Mutation trials on a minibinder against a bacterial GIY-YIG domain-containing protein

Target sequence: MNDKGYFVYILLCADGTFYTGTSNDVDKRVKTHNSGKGAKYTKTRRPVKLLYTEKLTDKSAALKREIEIKKLSRMKKEKLLDMNGINWR

Starting binder sequence: QNLSPAERREKKRLLKEAEALAKRAKKIFKRAEKRGVSSKERRRHKAELKDAIEDLDGLIEALLDGAKLKRLKRDYAGISSDAKSLIKALQ

The two are predicted to dock like this:
């Protein structure tokens, strides 16, 4: 089976918070979150909505990018989403 | 978000604690990766620890984003209990 890739993603949680993660199959990961089998953080904040994906060249790059995004202030995450034309409001 | 002085102190305390626990969990996870895991139970615990790390990192992200402290404290109680148990199991 071919790899789907290495992605970082941002979710909008039901409480309005953002959640950043990595996955090789983002659509499957979102379904896992919404089924309650993902992270405990997102389990209590379902439903979650996929806002943003970014494909990286390898797993190391995706993990590094995840760290960078998680460290952004809320305002800077909002700017990232705005710059990419994503309606998170 | 306007936090009272007491709330700011509590947020700072929680952030430090969550970061320290995440660092410890990552160290244990990395050690388990290098050693390999031979039993089905240890493989399951390693996978669960990976999920706990993701939970801690998400909580840290939410704290930095200014999410509501009271809810994050409740989340942390469950997340930290699981993480500590898994660290002990994999040490």
């Amino acid at each position: 089976m071919n790899d789907k890739g290495y992605f970082v993603y941002i979710l909008l949680c039901a409480d309005g918070t953002f959640y950043t993660g990595t996955s090789n199959d983002v659509d499957k990961r979102v379904k896992t979150h919404n089924s309650g089998k993902g992270a405990k953080y997102t389990k209590t904040r379902r439903p979650v909505k996929l806002l943003y994906t970014e494909k990286l060249t390898d797993k190391s790059a995706a993990l590094k990018r995840e760290i960078e995004i998680k460290k952004l202030s809320r305002m800077k995450k909002e700017k990232l989403l705005d710059m990419n034309g994503i309606n998170w409001r | 978000q306007n936090l009272s002085p007491a709330e700011r102190r509590e947020k700072k305390r929680l952030l430090k604690e969550a970061e320290a626990l995440a660092k410890r969990a990552k160290k244990i996870f990395k050690r388990a990766e290098k050693r390999g895991v031979s039993s089905k139970e240890r493989r399951r615990h390693k996978a669960e620890l990976k999920d706990a790390i993701e939970d801690l990192d998400g909580l840290i992200e939410a704290l930095l984003d200014g999410a509501k402290l009271k809810r994050l404290k409740r989340d942390y109680a469950g997340i930290s209990s699981d993480a500590k148990s898994l660290i002990k199991a994999l040490q």

Every verdict on binding came from a computed assessment of a modelled interface, so neither structures nor outcomes were measured.

Trial 1. Asp55→Glu. In the binder's second helix, Asp55 rested against target Ala39 and Lys40 and hydrogen-bonded to the Lys40 backbone. The variant was a poorer predicted binder than the starting design, which remained the incumbent. It could not be placed on the target with confidence. Since the charge was unchanged, the extra methylene probably made the side chain too long for its close fit against this target loop.

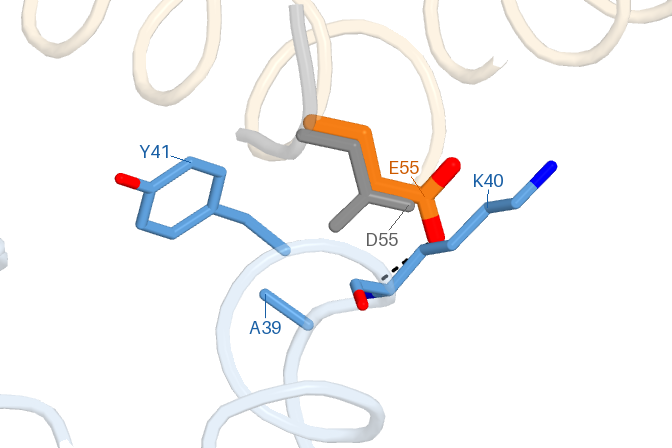
Asp55→Glu, with the old side chain in gray, the new one in orange and target Ala39, Lys40 and Tyr41 in blue. Here and below, any dashes link polar atoms that lie close in one sampled model; the discussion ignores those that don't recur across predictions.

Trial 2. Gly58→Ala. Gly58, also in helix 2, only grazed target Tyr19, Tyr41 and Lys70. The mutation was predicted to improve binding, and this design became the incumbent. The new methyl group packed against Tyr19 and Tyr41, while binder Asp55 gained a hydrogen bond to the backbone of target Tyr41. Alanine likely filled a small gap beside the aromatic rings, and it may also have steadied the helix, a conformation it favors more than glycine does.

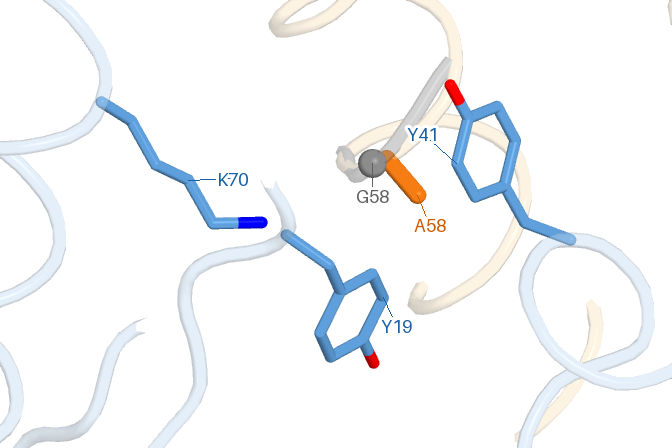
Gly58→Ala beside target Tyr19, Tyr41 and Lys70.

Trial 3. Ala62→Tyr. One turn further along helix 2, Ala62 lay against target Tyr41. The result was a much poorer predicted binder, and it was dropped. Tyr62 contacted target Thr17 and Tyr41, but the binder shifted. Binder Glu33 gained a salt bridge to target Lys59, binder Lys46 approached that same lysine, and binder Lys50 hydrogen-bonded to target Thr22. Meanwhile binder Glu61 lost a hydrogen bond to target Thr20 and its packing against target Lys70, and binder Asp65 came off target Arg74. The ring was probably too large to fit without displacing the helix.

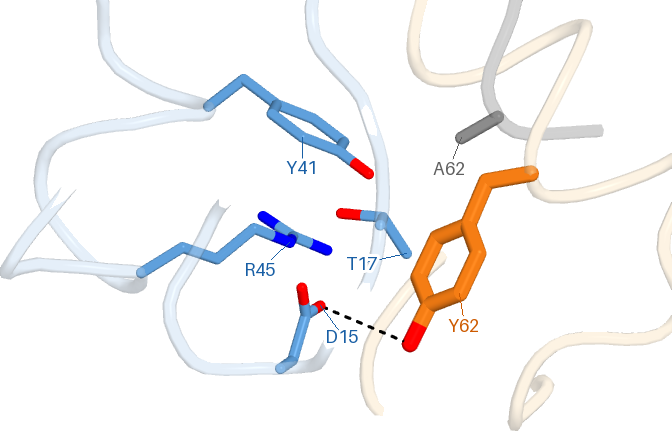
Ala62→Tyr with target Asp15, Thr17, Tyr41 and Arg45.

Trial 4. Ala67→Leu. Ala67 sat in the loop between binder helices 2 and 3, in glancing contact with target Thr17. Predicted binding was essentially unchanged, so the incumbent stayed. Leu67 reached target Arg74, while binder Asp55 lost its hydrogen bond to the backbone of target Tyr41. The gain and the loss may have offset each other.

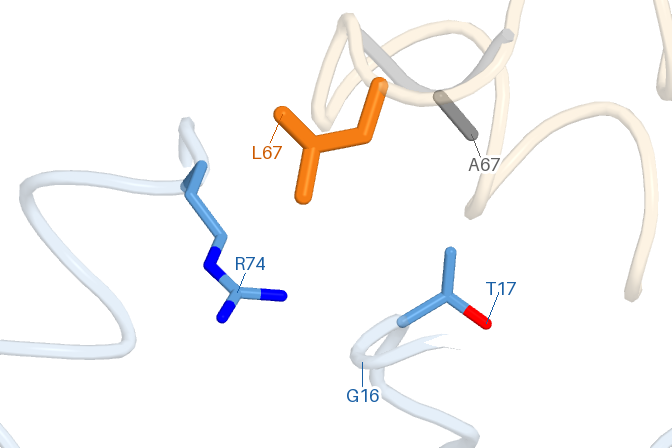
Ala67→Leu near target Gly16, Thr17 and Arg74.

Trial 5. Leu72→Ala. In helix 3, Leu72 just brushed target Tyr41 and Arg45. Shortening it was predicted to impair binding, and leucine was retained. Ala72 made no consistent contact with the target. So little direct contact was at stake that the cause may have been indirect, such as weaker support for the binder's own helices.

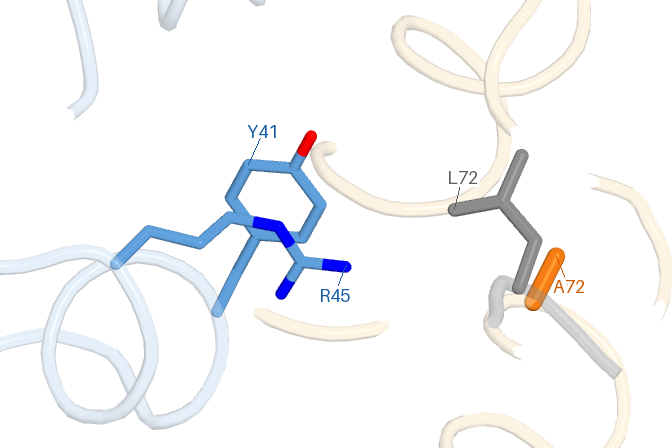
Leu72→Ala alongside target Tyr41 and Arg45.

Trial 6. Asp75→Tyr. Asp75, in helix 3, formed a salt bridge with target Arg45. Tyrosine made the design a far poorer predicted binder and was not kept. Its ring lay against target Lys40 and Tyr41, and binder Leu64 picked up contact with target Lys71. The salt bridge was gone, however, as were the packing of binder Arg71 against Arg45 and the hydrogen bond from binder Asp55 to the Tyr41 backbone. Aromatic packing apparently could not replace a short, well-placed carboxylate.

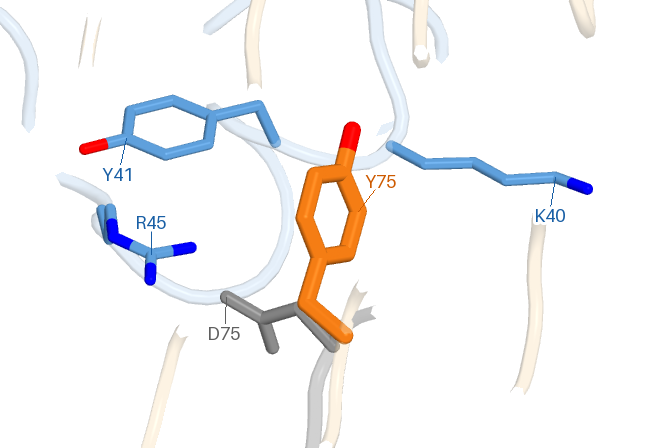
Asp75→Tyr with target Lys40, Tyr41 and Arg45.

Trial 7. Asp65→Lys. At the end of helix 2, Asp65 lay against target Arg74 and Lys77 and formed a salt bridge with the latter. The charge reversal was predicted to improve binding greatly, and the design carrying Gly58→Ala + Asp65→Lys became the incumbent. Lys65 packed against Arg74 despite their like charges, and the binder moved. Binder Glu33 paired with target Lys59, binder Lys46 came near that lysine, and binder Lys50 hydrogen-bonded to target Thr22. Binder Glu54 lost its salt bridge to target Arg29, and binder Glu61 gave up a hydrogen bond to target Thr20 and its packing against target Lys70. A flexible lysine may have let the helix settle more favorably, but the contacts did not really explain the gain, since many of the same changes had accompanied Ala62→Tyr.

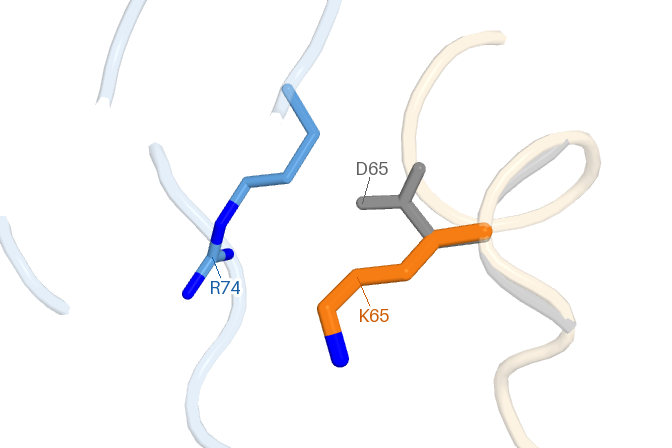
Asp65→Lys beside target Arg74, with the earlier binder superimposed on the variant's pose.

Trial 8. Asp51→Tyr. From helix 2, Asp51 made a salt bridge to target Arg29. This variant was a much poorer predicted binder than the incumbent and was set aside. No reliable placement on the target emerged, so its contacts could not be read. Loss of the charge pair, the bulk of the ring, or both could have been responsible.

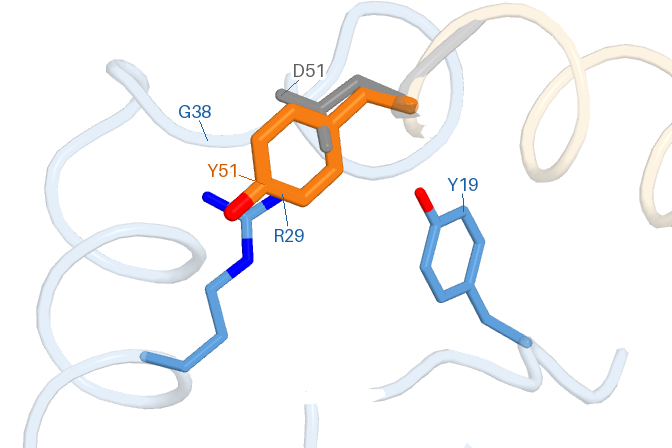
Asp51→Tyr overlaid on the earlier design's pose, with target Tyr19, Arg29 and Gly38.

Trial 9. Arg71→Tyr. Arg71, in helix 3, formed a salt bridge with target Asp15, hydrogen-bonded to the backbone of target Thr44 and lay against the like-charged target Arg45. The mutation was predicted to impair binding severely, and arginine stayed. Tyr71 found no lasting partner on the target. Arginine's reach, charge and hydrogen-bond donors seemed to be worth much more than any relief from repulsion by Arg45.

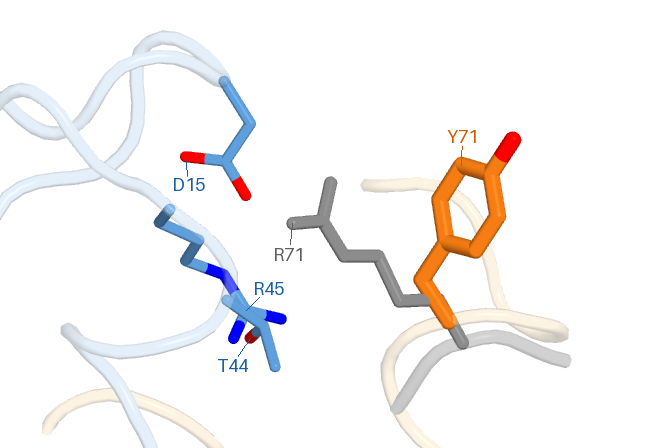
Arg71→Tyr near target Asp15, Thr44 and Arg45.

Trial 10. Lys50→Ser. Lys50 extended from helix 2 to make a hydrogen bond with target Thr22 and a salt bridge with target Glu66. With serine the design was a far poorer predicted binder, and the incumbent stood. Ser50 held no steady contact. Although serine can form hydrogen bonds, it was probably too short to span this gap, and it offered Glu66 no positive charge.

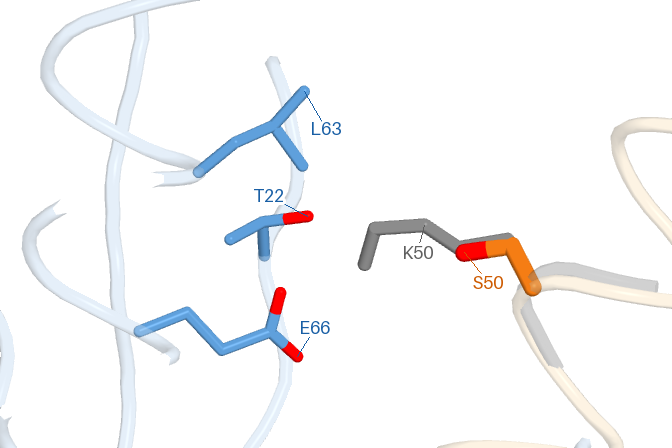
Lys50→Ser with target Thr22, Leu63 and Glu66.

Trial 11. Leu64→Arg. Leu64, in helix 2, had no persistent contact with the target. Arginine here was predicted to impair binding heavily and was discarded. Arg64 did not engage the target either, so the contacts offered no explanation. An effect on the binder's own packing or charge distribution was possible.

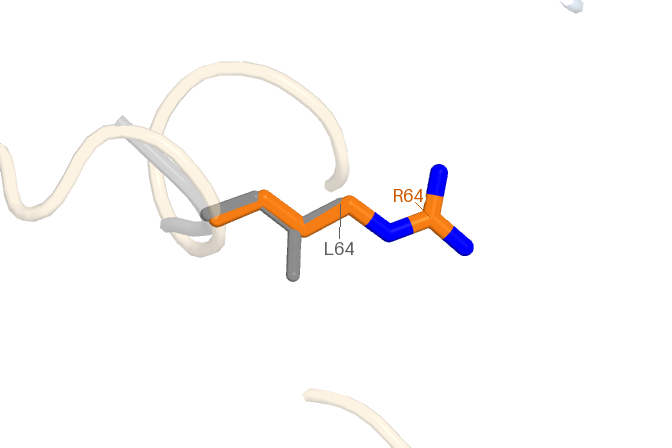
Leu64→Arg, with no target residue near enough to be drawn.

Trial 12. Asp51→Trp. This mutation put the largest aromatic side chain in place of the helix 2 aspartate that paired with target Arg29. It yielded a much poorer predicted binder, and Asp51 was retained. As with tyrosine, the bound arrangement was uncertain. The two results suggested a need for a small acidic residue here, though neither separated the loss of charge from the added size.

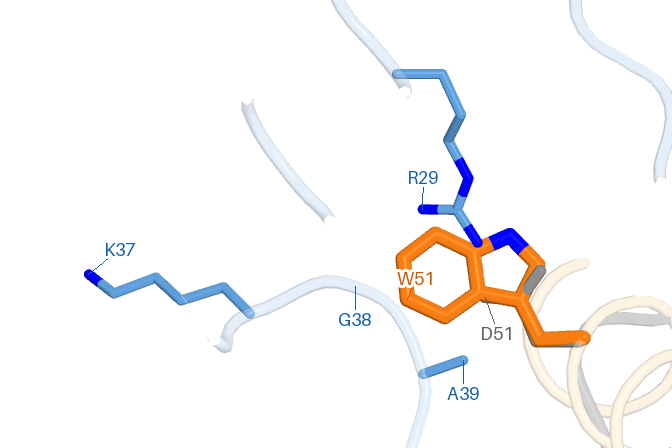
Asp51→Trp superimposed on the earlier design's pose, with target Arg29, Lys37, Gly38 and Ala39.

Trial 13. Lys46→Glu. In helix 2, Lys46 sat close to another positive charge, target Lys59. The variant was about as good a predicted binder as the incumbent and did not replace it. Glu46 removed the like-charge encounter but formed no regular contact of its own. The position was probably peripheral enough that its charge mattered little.

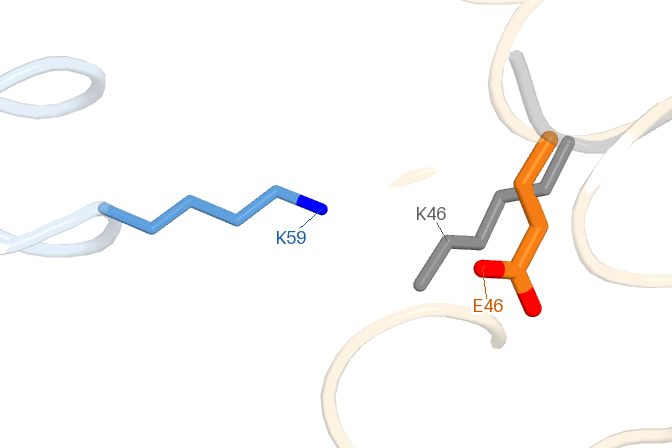
Lys46→Glu near target Lys59.

Trial 14. Asp75→Ile. The helix 3 aspartate that paired with target Arg45 was exchanged for a branched, nonpolar residue. The exchange was predicted to impair binding greatly and was not carried forward. The model gave no trustworthy pose for the variant. Like tyrosine, isoleucine lacked a carboxylate, which presumably left Arg45 without its closely fitted partner.

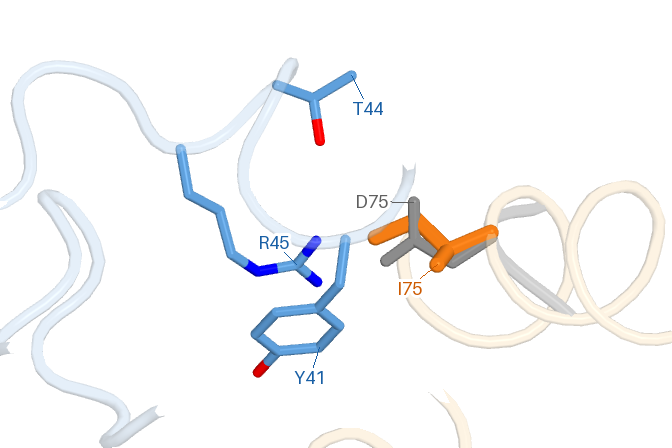
Asp75→Ile laid over the earlier design's pose, with target Tyr41, Thr44 and Arg45.

Trial 15. Asp75→Glu. Here the same salt-bridge partner of target Arg45 was lengthened by one methylene. The outcome was again a far poorer predicted binder, leaving the incumbent in place. Glu75 kept the salt bridge and added a hydrogen bond to target Thr44. On helix 2, however, binder Leu59, Glu61 and Lys65 lost their packing against target Tyr41, Lys77 and Arg74, respectively. The longer acid may have eased the binder away from the surface, which would mean that position 75 depended on length as well as charge.

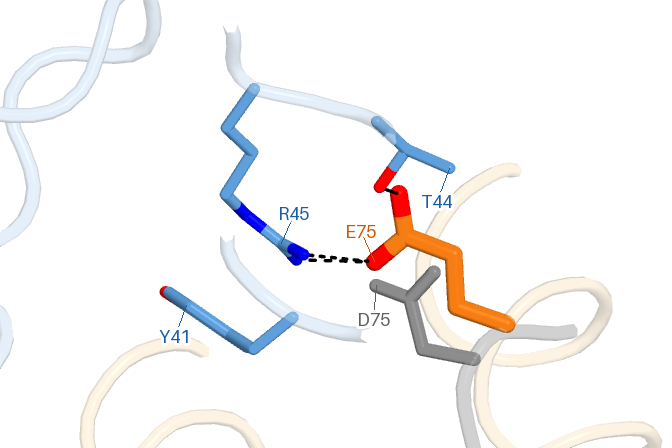
Asp75→Glu beside target Tyr41, Thr44 and Arg45.

Trial 16. Glu54→Ala. Glu54, in the middle of helix 2, lay across target Tyr19 and Gly21, hydrogen-bonded to Tyr19 and to the backbone of target Thr22, and sat near the like-charged target Glu66. Truncation was predicted to impair binding sharply, so glutamate stayed. The alanine variant had no well-defined position on the target. The hydrogen bonds and packing along this target strand likely outweighed any repulsion from Glu66.

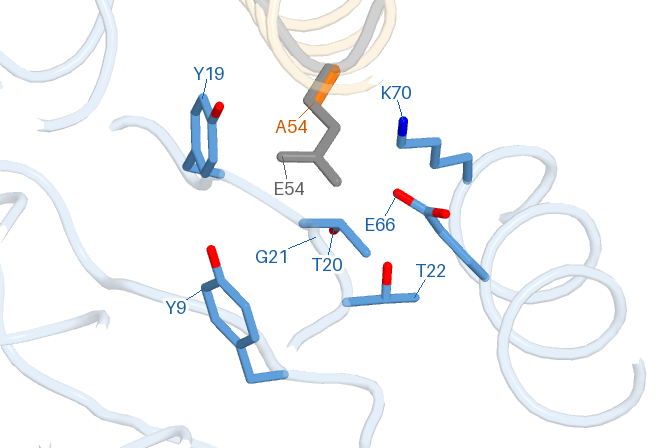
Ala54 from Glu54→Ala overlaid on the earlier design's pose, with target residues including Tyr19, Gly21, Thr22 and Glu66.

Trial 17. Lys50→His. Histidine replaced the helix 2 lysine that linked target Thr22 and Glu66. The design was a poorer predicted binder and was not adopted. His50 nestled against target Thr22 and Leu63 and hydrogen-bonded to Glu66, with which binder Glu54 also gained contact. Binder Glu33 lost its salt bridge to target Lys59, binder Lys46 moved away from that lysine, and binder Arg71 lost its hydrogen bond to the backbone of target Thr44. The penalty was smaller than with serine, perhaps because histidine still reached the target, though without lysine's salt bridge.

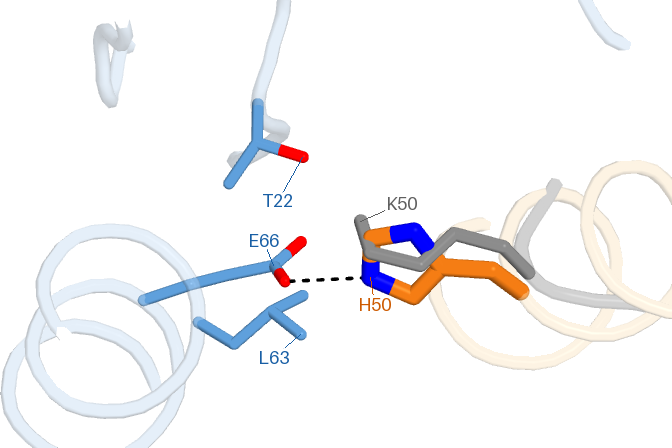
Lys50→His alongside target Thr22, Leu63 and Glu66.

Trial 18. Leu59→Glu. Leu59, in helix 2, leaned on target Tyr41. Glutamate was predicted to impair binding by a wide margin, and leucine was kept. Glu59 only skimmed Tyr41, and binder Arg71 lost its salt bridge to target Asp15. A carboxylate, which is costly to remove from water, was probably a poor substitute for a nonpolar surface beside the ring.

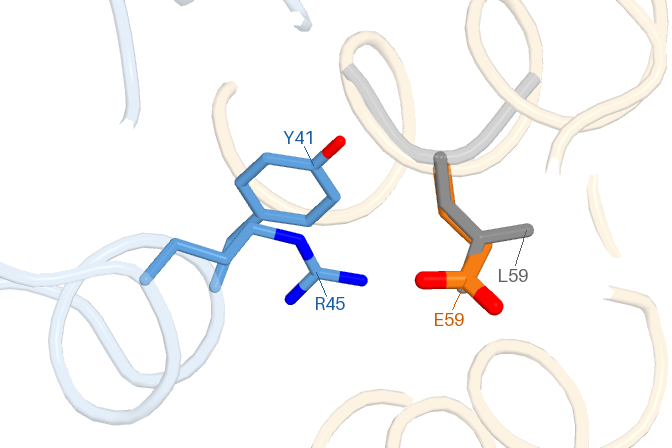
Leu59→Glu with target Tyr41 and Arg45.

Trial 19. Glu61→Asp. In helix 2, Glu61 both packed against target Lys77 and formed a salt bridge with it. The shorter acid gave a much poorer predicted binder, and the incumbent held. Asp61 preserved the salt bridge but lost the packing. This suggested that glutamate's extra reach mattered and that charge pairing alone was insufficient.

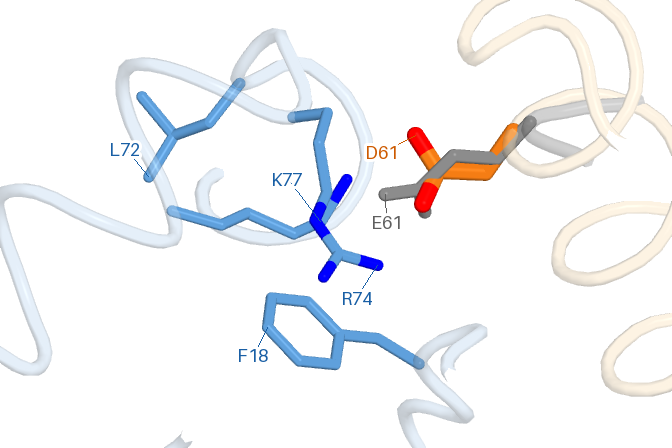
Glu61→Asp near target Phe18, Leu72, Arg74 and Lys77.

The best design overall carried Gly58→Ala + Asp65→Lys. It was a far better predicted binder than the starting design, and its interface was modelled with confidence.

Final binder sequence: QNLSPAERREKKRLLKEAEALAKRAKKIFKRAEKRGVSSKERRRHKAELKDAIEDLDALIEALLKGAKLKRLKRDYAGISSDAKSLIKALQ

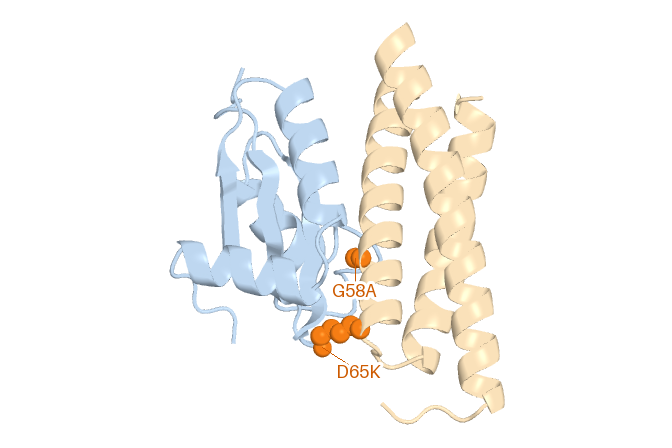
The whole final complex, with the target in pale blue, the binder in pale orange and the side chains from Gly58→Ala + Asp65→Lys as orange spheres.

Against this target, the predictions favored a small nonpolar patch on binder helix 2, surrounded by charged side chains of closely matched length. In that patch, binder position 58 favored alanine over glycine against target Tyr19 and Tyr41, position 59 favored leucine over an acid, and nearby position 62 fared better small than aromatic.

Around the patch, the predictions favored binder Lys50 for target Thr22 and Glu66, binder Asp51 for target Arg29, binder Glu54 for the target strand from Tyr19 to Thr22, and binder Glu61 for target Lys77. Lysine was strongly preferred to aspartate at binder position 65, for reasons that stayed unclear. On helix 3, binder Arg71 and Asp75 were the favored partners for target Asp15, Thr44 and Arg45. Binder Glu33 and Asp57 also paired with target Lys59 and Lys70, respectively, and binder Ile79 and Asp82 met target Lys40, but those positions were not tested.

The predictions disfavored aromatic rings at binder positions 51, 62, 71 and 75, and shorter side chains at 50 and 54. They also disfavored swapping one acid for the other: positions 55 and 75 called for aspartate, and 61 for glutamate. Binder Leu64 and Leu72 were best left alone despite having little or no contact with the target, whereas positions 46 and 67 tolerated the mutations tried without a clear predicted benefit.